The target is a HEAT repeat domain-containing protein from Streptomycetaceae.

Target sequence: MHHGHQEDELLSALRYAQSTSWAVRAAAGRRLAAWPEHAEALPALHRLLLDERDTGVTQETAEALLKRQDLPGLRAVLRALSQAESVDNSDHLDAEVSCDPRWSTDDGAAQLIAQLSVLARDGDPGVRSEALHFLGSTPAQYDARPAD

Starting minibinder sequence: MPTIEDFIEEQEIKLEEVIALFEELLEKAKNTNPKLYEKLKKKYPAAVNHVKDKIEHYAKKLAAEQ

In silico complex, binder last:
């Protein structure tokens, strides 16, 4: 049972997410990626994904969320991408999703396509728009449709 | 807490893994699935460059902090 240890780790990561050091903020993004739906972690992750000071923070946080290989991680990245106001953040977030290693195998791509298909019906219009964007760029070989 | 050097080392490992994976997938597709082969050939440089660009970015940050 690690509830007290996990709470201390979460609180430390939330504190580190506000550091002036990009390496400390990026490390915080990695740790916070364990809690992508937590009421305090999610806003911190969103801000780290849109870090205005260094795209390294954006890239490491997005990579950690995508490594989860689940809907909450992917959703957090797509939501941030939909709200990116700088070309740098937008390009780097797009690249993390486009270059997710799952695209390079049939099983991984099928998983991503299934997750994107769910998010294409998400309640948030930005999430829907970004999910549709990536579905539109998917090679036909990885489409769930039977045609090849 | 991970350092910049740790982030670089992790991306260097990822680079080797990406290269190994694409070379394996290209070889499997070469004579059995020409459409997939061509799509992988287009994706391969982008995937490699994505990781190389992160390594270069982090290395510049490390040098600036020393």
């Amino acid at each position: 049972m690690h509830h007290g240890h996990q709470e201390d780790e979460l609180l430390s990561a939330l504190r580190y997410a506000q550091s002036t050091s990009w390496a400390v903020r990026a490390a915080a993004g990695r740790r916070l990626a364990a809690w992508p739906e937590h009421a305090e972690a999610l806003p911190a992750l969103h801000r780290l994904l849109l870090d205005e000071r260094d795209t390294g923070v954006t890239q490491e946080t997005a990579e950690a969320l995508l490594k989860r290989q689940d809907l909450p991680g992917l959703r957090a990245v797509l939501r941030a991408l939909s709200q990116a106001e700088s070309v740098d953040n937008s390009d780097h977030l797009d690249a993390e999703v486009s270059c997710d290693p799952r695209w390079s195998t049939d099983d991984g791509a099928a998983q991503l396509i299934a997750q994107l298909s769910v998010l294409a019906r998400d309640g948030d219009p930005g999430v829907r728009s970004e999910a549709l964007h990536f579905l539109g760029s998917t090679p036909a070989q990885y489409d769930a449709r039977p045609a090849d | 807490m991970p350092t910049i050097e740790d982030f670089i080392e992790e991306q260097e490992i990822k680079l080797e893994e990406v290269i190994a994976l694409f070379e394996e997938l290209l070889e499997k597709a070469k004579n059995t699935n020409p459409k997939l082969y061509e799509k992988l050939k287009k994706k391969y440089p982008a995937a490699v460059n994505h990781v190389k660009d992160k390594i270069e970015h982090y290395a510049k940050k490390l040098a600036a902090e020393q």

All structures and binding effects here are computed by a model rather than measured.

Candidate 1 makes two mutations in helix 1 of the starting design, the initial baseline. Binder I4 rests against target W22, and binder Q11 hydrogen-bonds to target E60 and E63. Is there any binding penalty from I4->R/Q11->E?

Prediction: Yes, a large one, and the baseline stays. The model cannot place this binder reliably, so its contacts are unknown. Either mutation could be responsible, since one puts a charge at a hydrophobic contact and the other brings an acid up to two target acids.

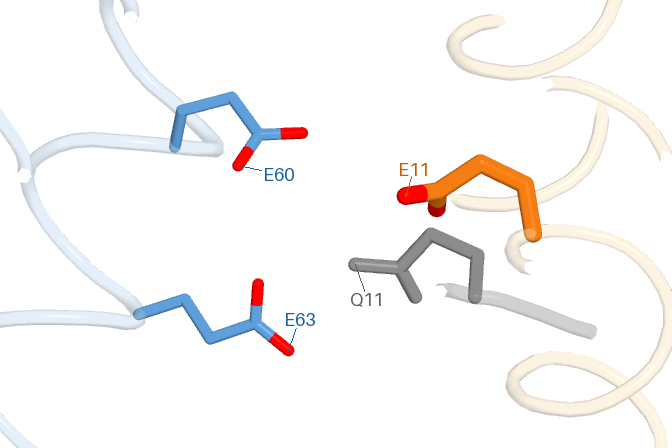
Binder Q11->E with target E60 and E63; close-ups show the old side chain in gray, the new one in orange and target residues in blue. Here and below, any dashes link polar atoms that lie close in one sampled model; the text goes by what most predictions agree on, which may be fewer bonds.

Candidate 2 changes binder Q11, the partner of target E60 and E63, along with K43 in binder helix 2, which only grazes target S98. Is Q11->K/K43->Q positive, negative or null for affinity?

Prediction: Positive, most likely, and this becomes the baseline. Binder K11 forms salt bridges with both glutamates, despite lying near the positive target R30, while binder Q43 brushes target W103 and S104. Binder M1 also gains contact with target V24, and binder L40 with target S104. Charge pairing is a plausible source of the gain, but neither mutation is tested alone.

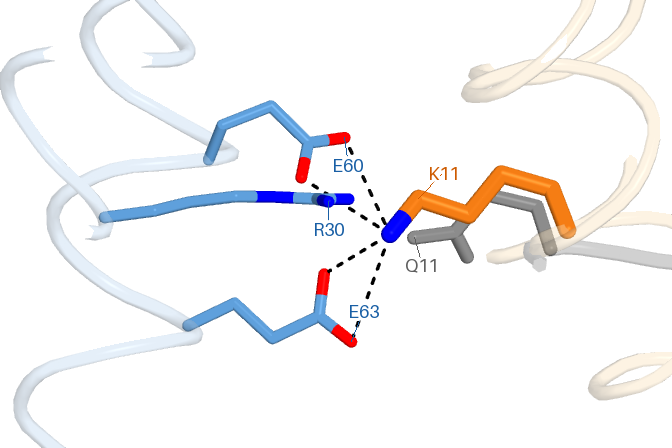
Binder Q11->K with target R30, E60 and E63.

Candidate 3 carries K54->D in helix 2. Binder K54 lies against target Q59 and forms salt bridges with target E63 and E96. The claim is that this candidate and the baseline bind about equally. True or false?

Prediction: False; the candidate binds far worse and is dropped. Binder D54 hydrogen-bonds to target Q59, but both salt bridges are gone and its negative charge sits near target E96. Attraction to this acidic patch has probably turned into repulsion.

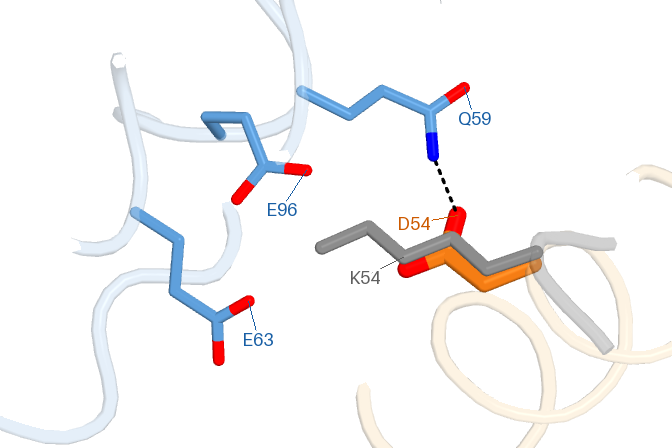
Binder K54->D with target Q59, E63 and E96.

Candidate 4 alters binder K28, a helix 1 residue with no persistent target contact. Up, down or flat: how does K28->E affect binding?

Prediction: Down, sharply, so K28 stays. No dependable bound arrangement emerges, and direct contacts do not explain the loss. The charge reversal might disturb the binder's own helices or make an acidic target surface harder to approach.

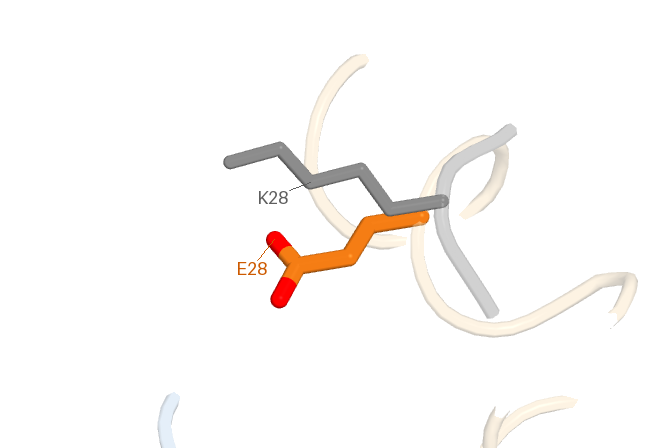
Binder K28->E overlaid on the baseline pose, with no target residue near enough to draw.

Candidate 5 changes both helices. Binder E10 forms a salt bridge with target R30, while binder K54 pairs with target E63 and E96 and touches Q59. Is the E10->K/K54->P candidate the better binder here?

Prediction: No, it is far worse, and neither mutation is kept. Its position on the target is uncertain. Lysine at 10 would face a like charge, while proline at 54 would remove salt bridges and could distort helix 2. Either might be enough to cause the loss.

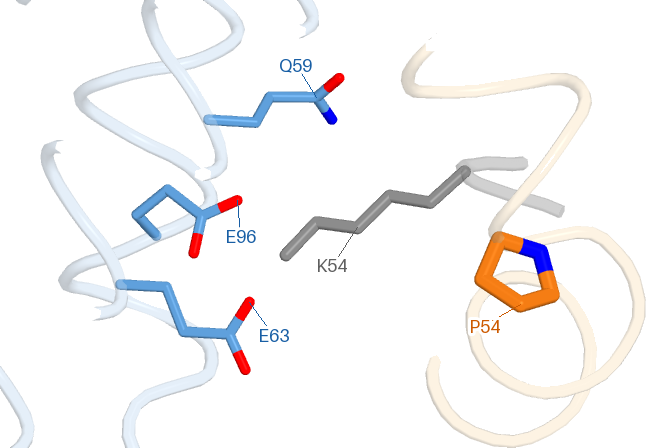
Binder K54->P overlaid on the baseline pose, with target Q59, E63 and E96.

Candidate 6 replaces binder K61, late in helix 2, which leans on target W22 and forms a salt bridge with target D54. Does K61->N carry any binding penalty?

Prediction: None, and no bonus either, so the baseline stands. Binder N61 hydrogen-bonds to target D54 but leaves W22. Elsewhere, binder K39 gains a salt bridge to target D106 and contact with target Y142, while binder L25 leaves target S104. The new interactions may offset the lost ones.

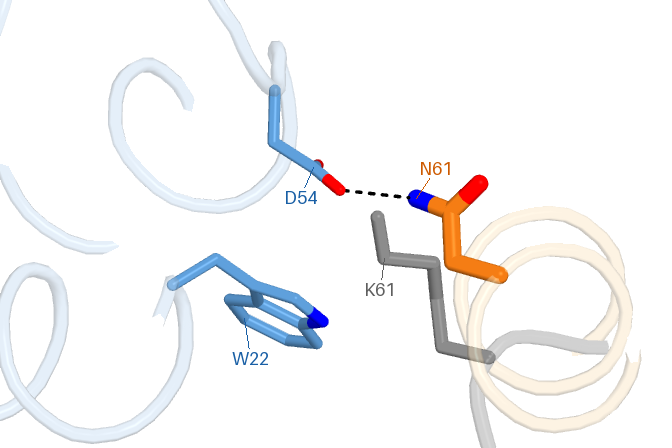
Binder K61->N with target W22 and D54.

Candidate 7 exchanges two rings. Binder F7, in helix 1, nestles against target A23, A26, R30 and E60. Binder H50, in helix 2, touches target A95, E96 and C99 and hydrogen-bonds to E96. Is F7->Y/H50->F positive, negative or null for affinity?

Prediction: Strongly negative, most likely, and the pair is discarded. The model settles on no trustworthy complex. The added hydroxyl at 7 may crowd a snug site, and phenylalanine at 50 cannot supply histidine's hydrogen bond, but the two effects cannot be separated.

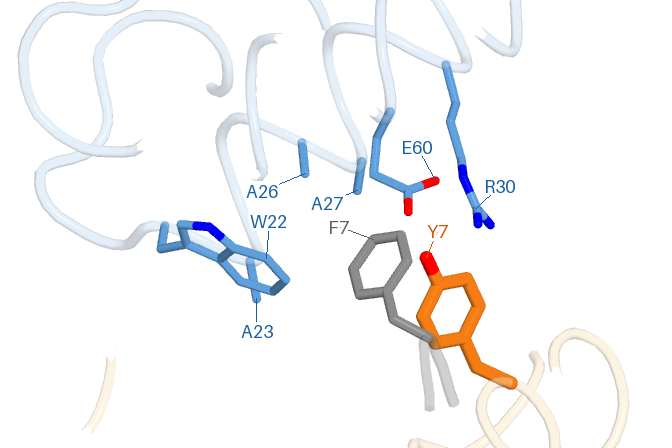
Binder F7->Y overlaid on the baseline pose, with target W22, A23, A26, A27, R30 and E60.

Candidate 8 carries M1->L/K39->M. Binder M1, in the N-terminal loop, contacts target Y16, V24 and A27, and binder K39, in helix 2, just reaches target W103. The claim is that candidate and baseline bind about equally. True or false?

Prediction: True, about equally, and the baseline is retained. Binder L1 keeps target Y16 and V24 but not A27, and binder M39 settles against target Q141 and Y142. Both positions seem to tolerate these hydrophobic side chains, although opposing effects could be cancelling.

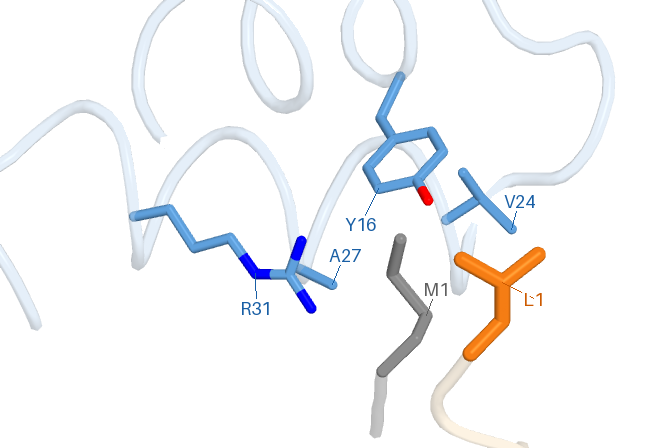
Binder M1->L with target Y16, V24, A27 and R31.

Candidate 9 changes only binder I4, the helix 1 neighbour of target W22. Does I4->R send binding up, send it down or leave it flat?

Prediction: Down, by a wide margin, so it is not adopted. There is no reliable pose from which to read contacts. A long, charged side chain probably fits poorly beside this tryptophan. This mutation alone could account for candidate 1, which leaves the effect of Q11->E unresolved.

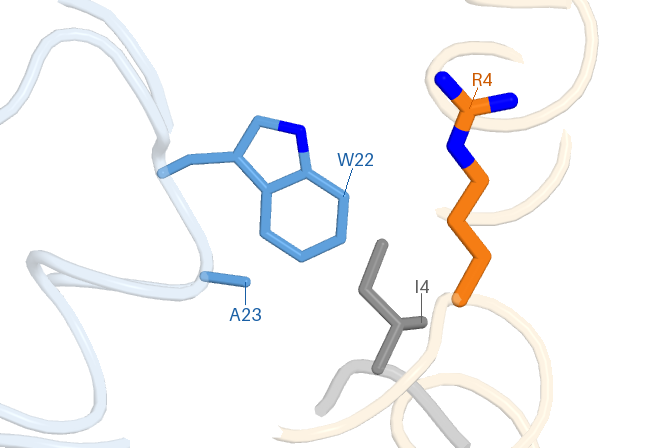
Binder I4->R with target W22 and A23.

Candidate 10 alters binder M1, which touches target Y16, V24 and A27, and binder H57, which hydrogen-bonds from helix 2 to target D54. Does M1->L/H57->Y make the better binder?

Prediction: No, a far worse one, and the baseline holds. Binder L1 retains target Y16 and V24, while binder Y57 hydrogen-bonds to target D54 and meets G56. Binder H50 stops packing against target E96, and binder K11 is no longer near target R30. The larger ring may shift the binder, though these contacts hardly explain so large a loss.

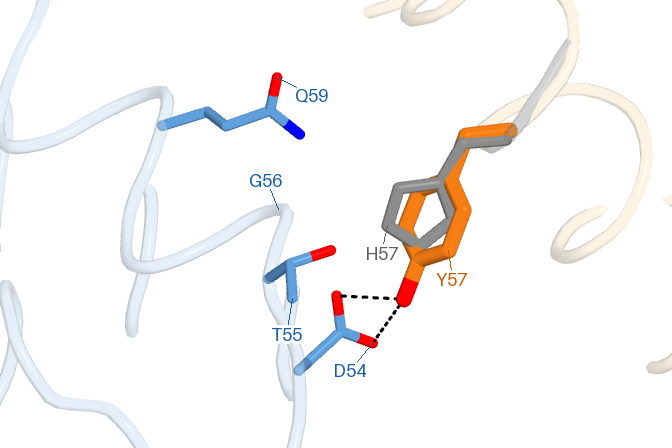
Binder H57->Y with target D54, T55, G56 and Q59.

Candidate 11 replaces binder F7, seated against target A23, A26, R30 and E60, and binder K61, the partner of target W22 and D54. Is there any binding penalty from F7->N/K61->R?

Prediction: Yes, a severe one, and both mutations are set aside. The binder cannot be placed with confidence. Arginine preserves the charge at 61, whereas small, polar asparagine gives up the ring's broad packing surface. Position 7 is therefore the likelier cause, but it is not isolated.

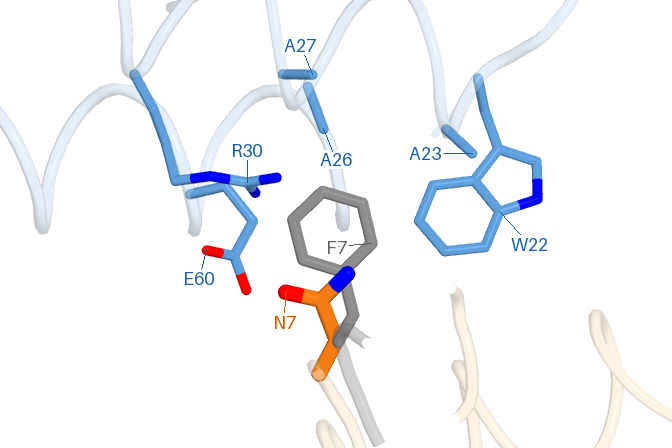
Binder F7->N with target W22, A23, A26, A27, R30 and E60.

Candidate 12 changes only binder H57, the hydrogen-bond partner of target D54. How does H57->Y rate for affinity: positive, negative or null?

Prediction: Negative, most likely, so histidine stays. Binder Y57 keeps the hydrogen bond and also presses against target D54, while binder M1 loses target A27. Tyrosine may be too bulky here, even with the bond preserved. The loss is smaller than in candidate 10, suggesting that M1->L is not harmless in every setting.

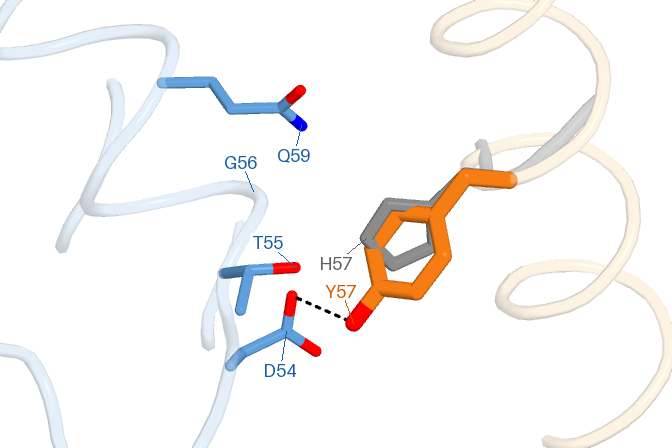
Binder H57->Y with target D54, T55, G56 and Q59.

Candidate 13 carries M1->I/A47->V. Binder M1 lies against target Y16, V24 and A27, whereas binder A47, in helix 2, makes no lasting target contact. The claim is that binding roughly matches the baseline. True or false?

Prediction: False; the candidate binds much worse and is rejected. No credible docking is found. Valine branches close to the backbone and suits helices less than alanine does, so it may disturb the binder's fold. Isoleucine at 1 could also contribute.

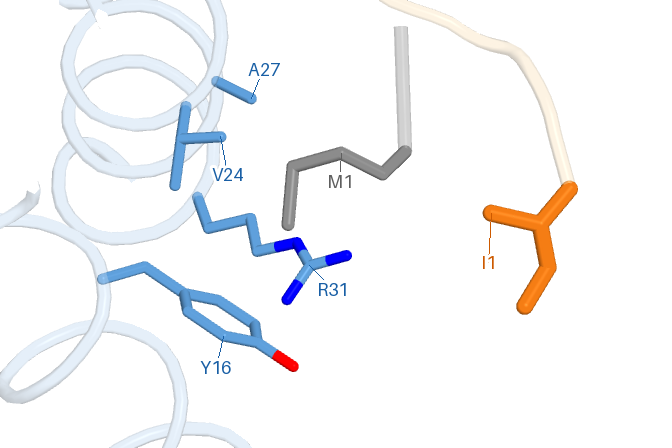
Binder M1->I overlaid on the baseline pose, with target Y16, V24, A27 and R31.

Candidate 14 alters binder F22, a helix 1 residue that only skims target S104. Up, down or flat: what does F22->H do to binding?

Prediction: Flat, and F22 is retained. Binder H22 packs against target S104 and hydrogen-bonds to it, while binder H57 loses its bond to target D54. These changes may balance, or the new bond may be worth little more than the bonds to water that it replaces.

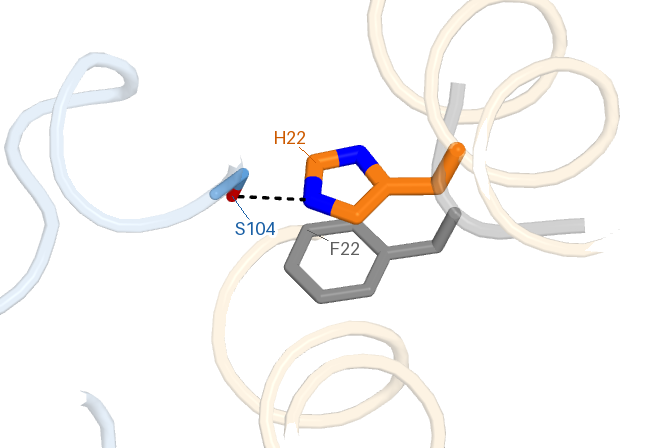
Binder F22->H with target S104.

Candidate 15 returns to binder I4 in helix 1, which rests on target W22. Is the I4->T candidate the better binder here?

Prediction: Yes, better, and it becomes the baseline. Binder T4 still packs against target W22 and now hydrogen-bonds to it. Binder Q43 gains a hydrogen bond to target S104, and binder K61 packs against target D54. Binder M1, L25 and H57 lose their respective contacts with target A27, S104 and D54. Threonine probably suits the site because it is compact and offers the tryptophan both a methyl group and a hydroxyl, unlike the long, charged arginine.

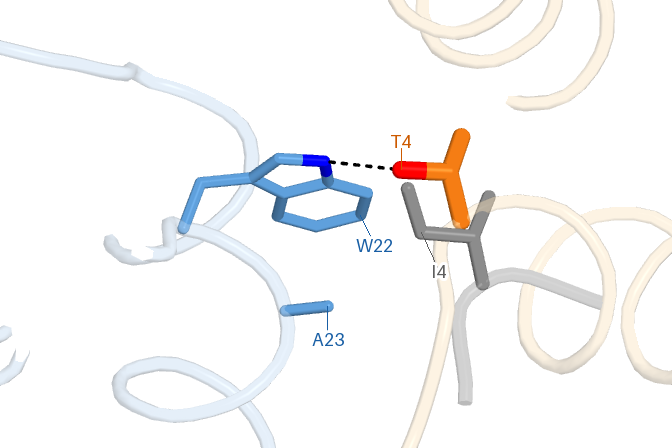
Binder I4->T with target W22 and A23.

Candidate 16 changes binder K35 and A47, both in helix 2 and neither in regular contact with the target. Does K35->A/A47->I bring any binding penalty?

Prediction: Yes, a heavy one, and the baseline is unchanged. The modelled complex is too uncertain to interpret. As in candidate 13, a larger, branched residue at 47 accompanies the loss, hinting that the fold needs a small one there. Removing the charge at 35 could matter too.

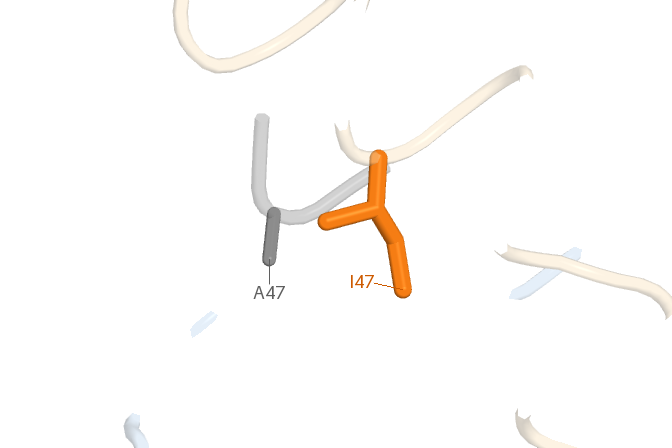
Binder A47->I overlaid on the baseline pose, with no target residue near enough to draw.

Candidate 17 replaces binder K42, another helix 2 residue without a consistent target partner. Is K42->D positive, negative or null for affinity?

Prediction: Strongly negative, most likely, so K42 stays. Binder D42 has no steady partner either, but its neighbours lose theirs. Binder L40 leaves target S104, and binder Q43 loses hydrogen bonds to target S104 and the W103 backbone, although binder F22 gains packing against S104. Aspartate may unsettle this stretch through its reversed charge or its weak tendency to form helices.

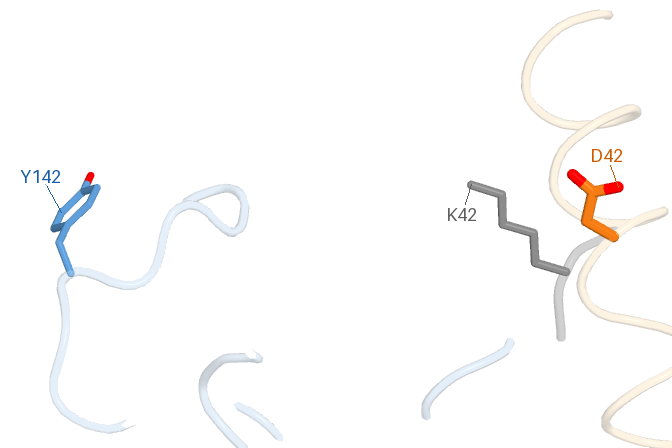
Binder K42->D with target Y142.

Candidate 18 carries K11->D/H50->W. Binder K11 forms salt bridges with target E60 and E63, close to R30. Binder H50 contacts target A95, E96 and C99, with a hydrogen bond to E96. The claim is that this candidate binds about as well as the baseline. True or false?

Prediction: False; it binds far worse and is not kept. The model finds no convincing placement. Aspartate at 11 would be expected to repel the target glutamates, and tryptophan may overfill the site at 50, but the share of each is unknown.

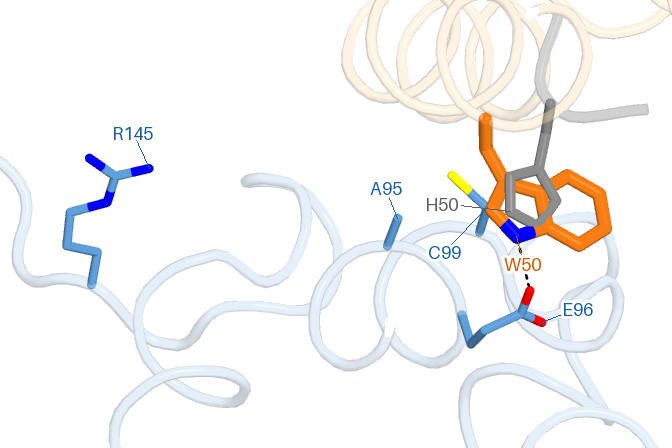
Binder H50->W with target A95, E96, C99 and R145.

The best design overall is candidate 15, which carries I4->T/Q11->K/K43->Q. Its interface is modelled with confidence, and it is predicted to bind far better than the starting design.

Final sequence: MPTTEDFIEEKEIKLEEVIALFEELLEKAKNTNPKLYEKLKKQYPAAVNHVKDKIEHYAKKLAAEQ

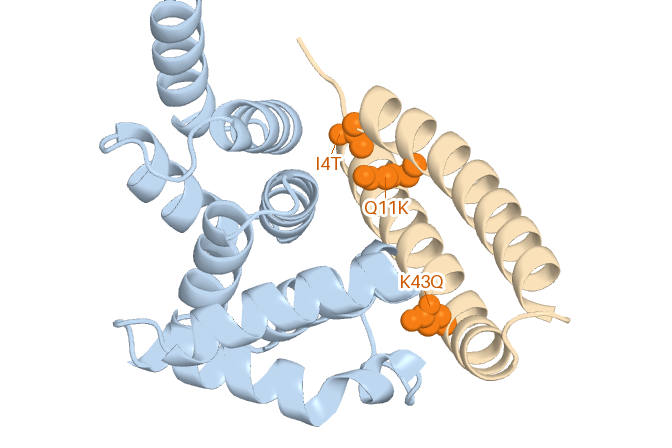
The whole final complex, with the target in pale blue, the binder in pale orange and side chains that differ from the start as orange spheres.

For this target, the predictions favor positive side chains facing the acidic patch of E60, E63 and E96, supplied by binder K11, K14 and K54, together with an acid at binder position 10 opposite target R30. Of these, only K54 is tested alone. Beside target W22 they favor a compact residue at binder position 4 that can both pack and hydrogen-bond, with threonine ahead of isoleucine.

The favored design also keeps the aromatic rings of binder F7 and Y58 against target W22 and E60, with F7 extending over target A23, A26 and A27. Modest-sized polar rings appear to suit binder positions 50 and 57, where histidines hydrogen-bond to target E96 and Q59, respectively. Binder Q43 offers a neutral amide to target W103 and S104. Binder positions 1, 22, 39 and 61 accept some substitutions, without predicted gain.

The predictions argue against arginine at binder position 4, tyrosine at 57, and acids in place of binder K28, K42 or K54, even though the first two lysines have no steady target contact. Less certainly, because the evidence comes from paired mutations, they also discourage acids at 11, lysine at 10, proline at 54, branched residues at 47, and replacing binder F7 or H50.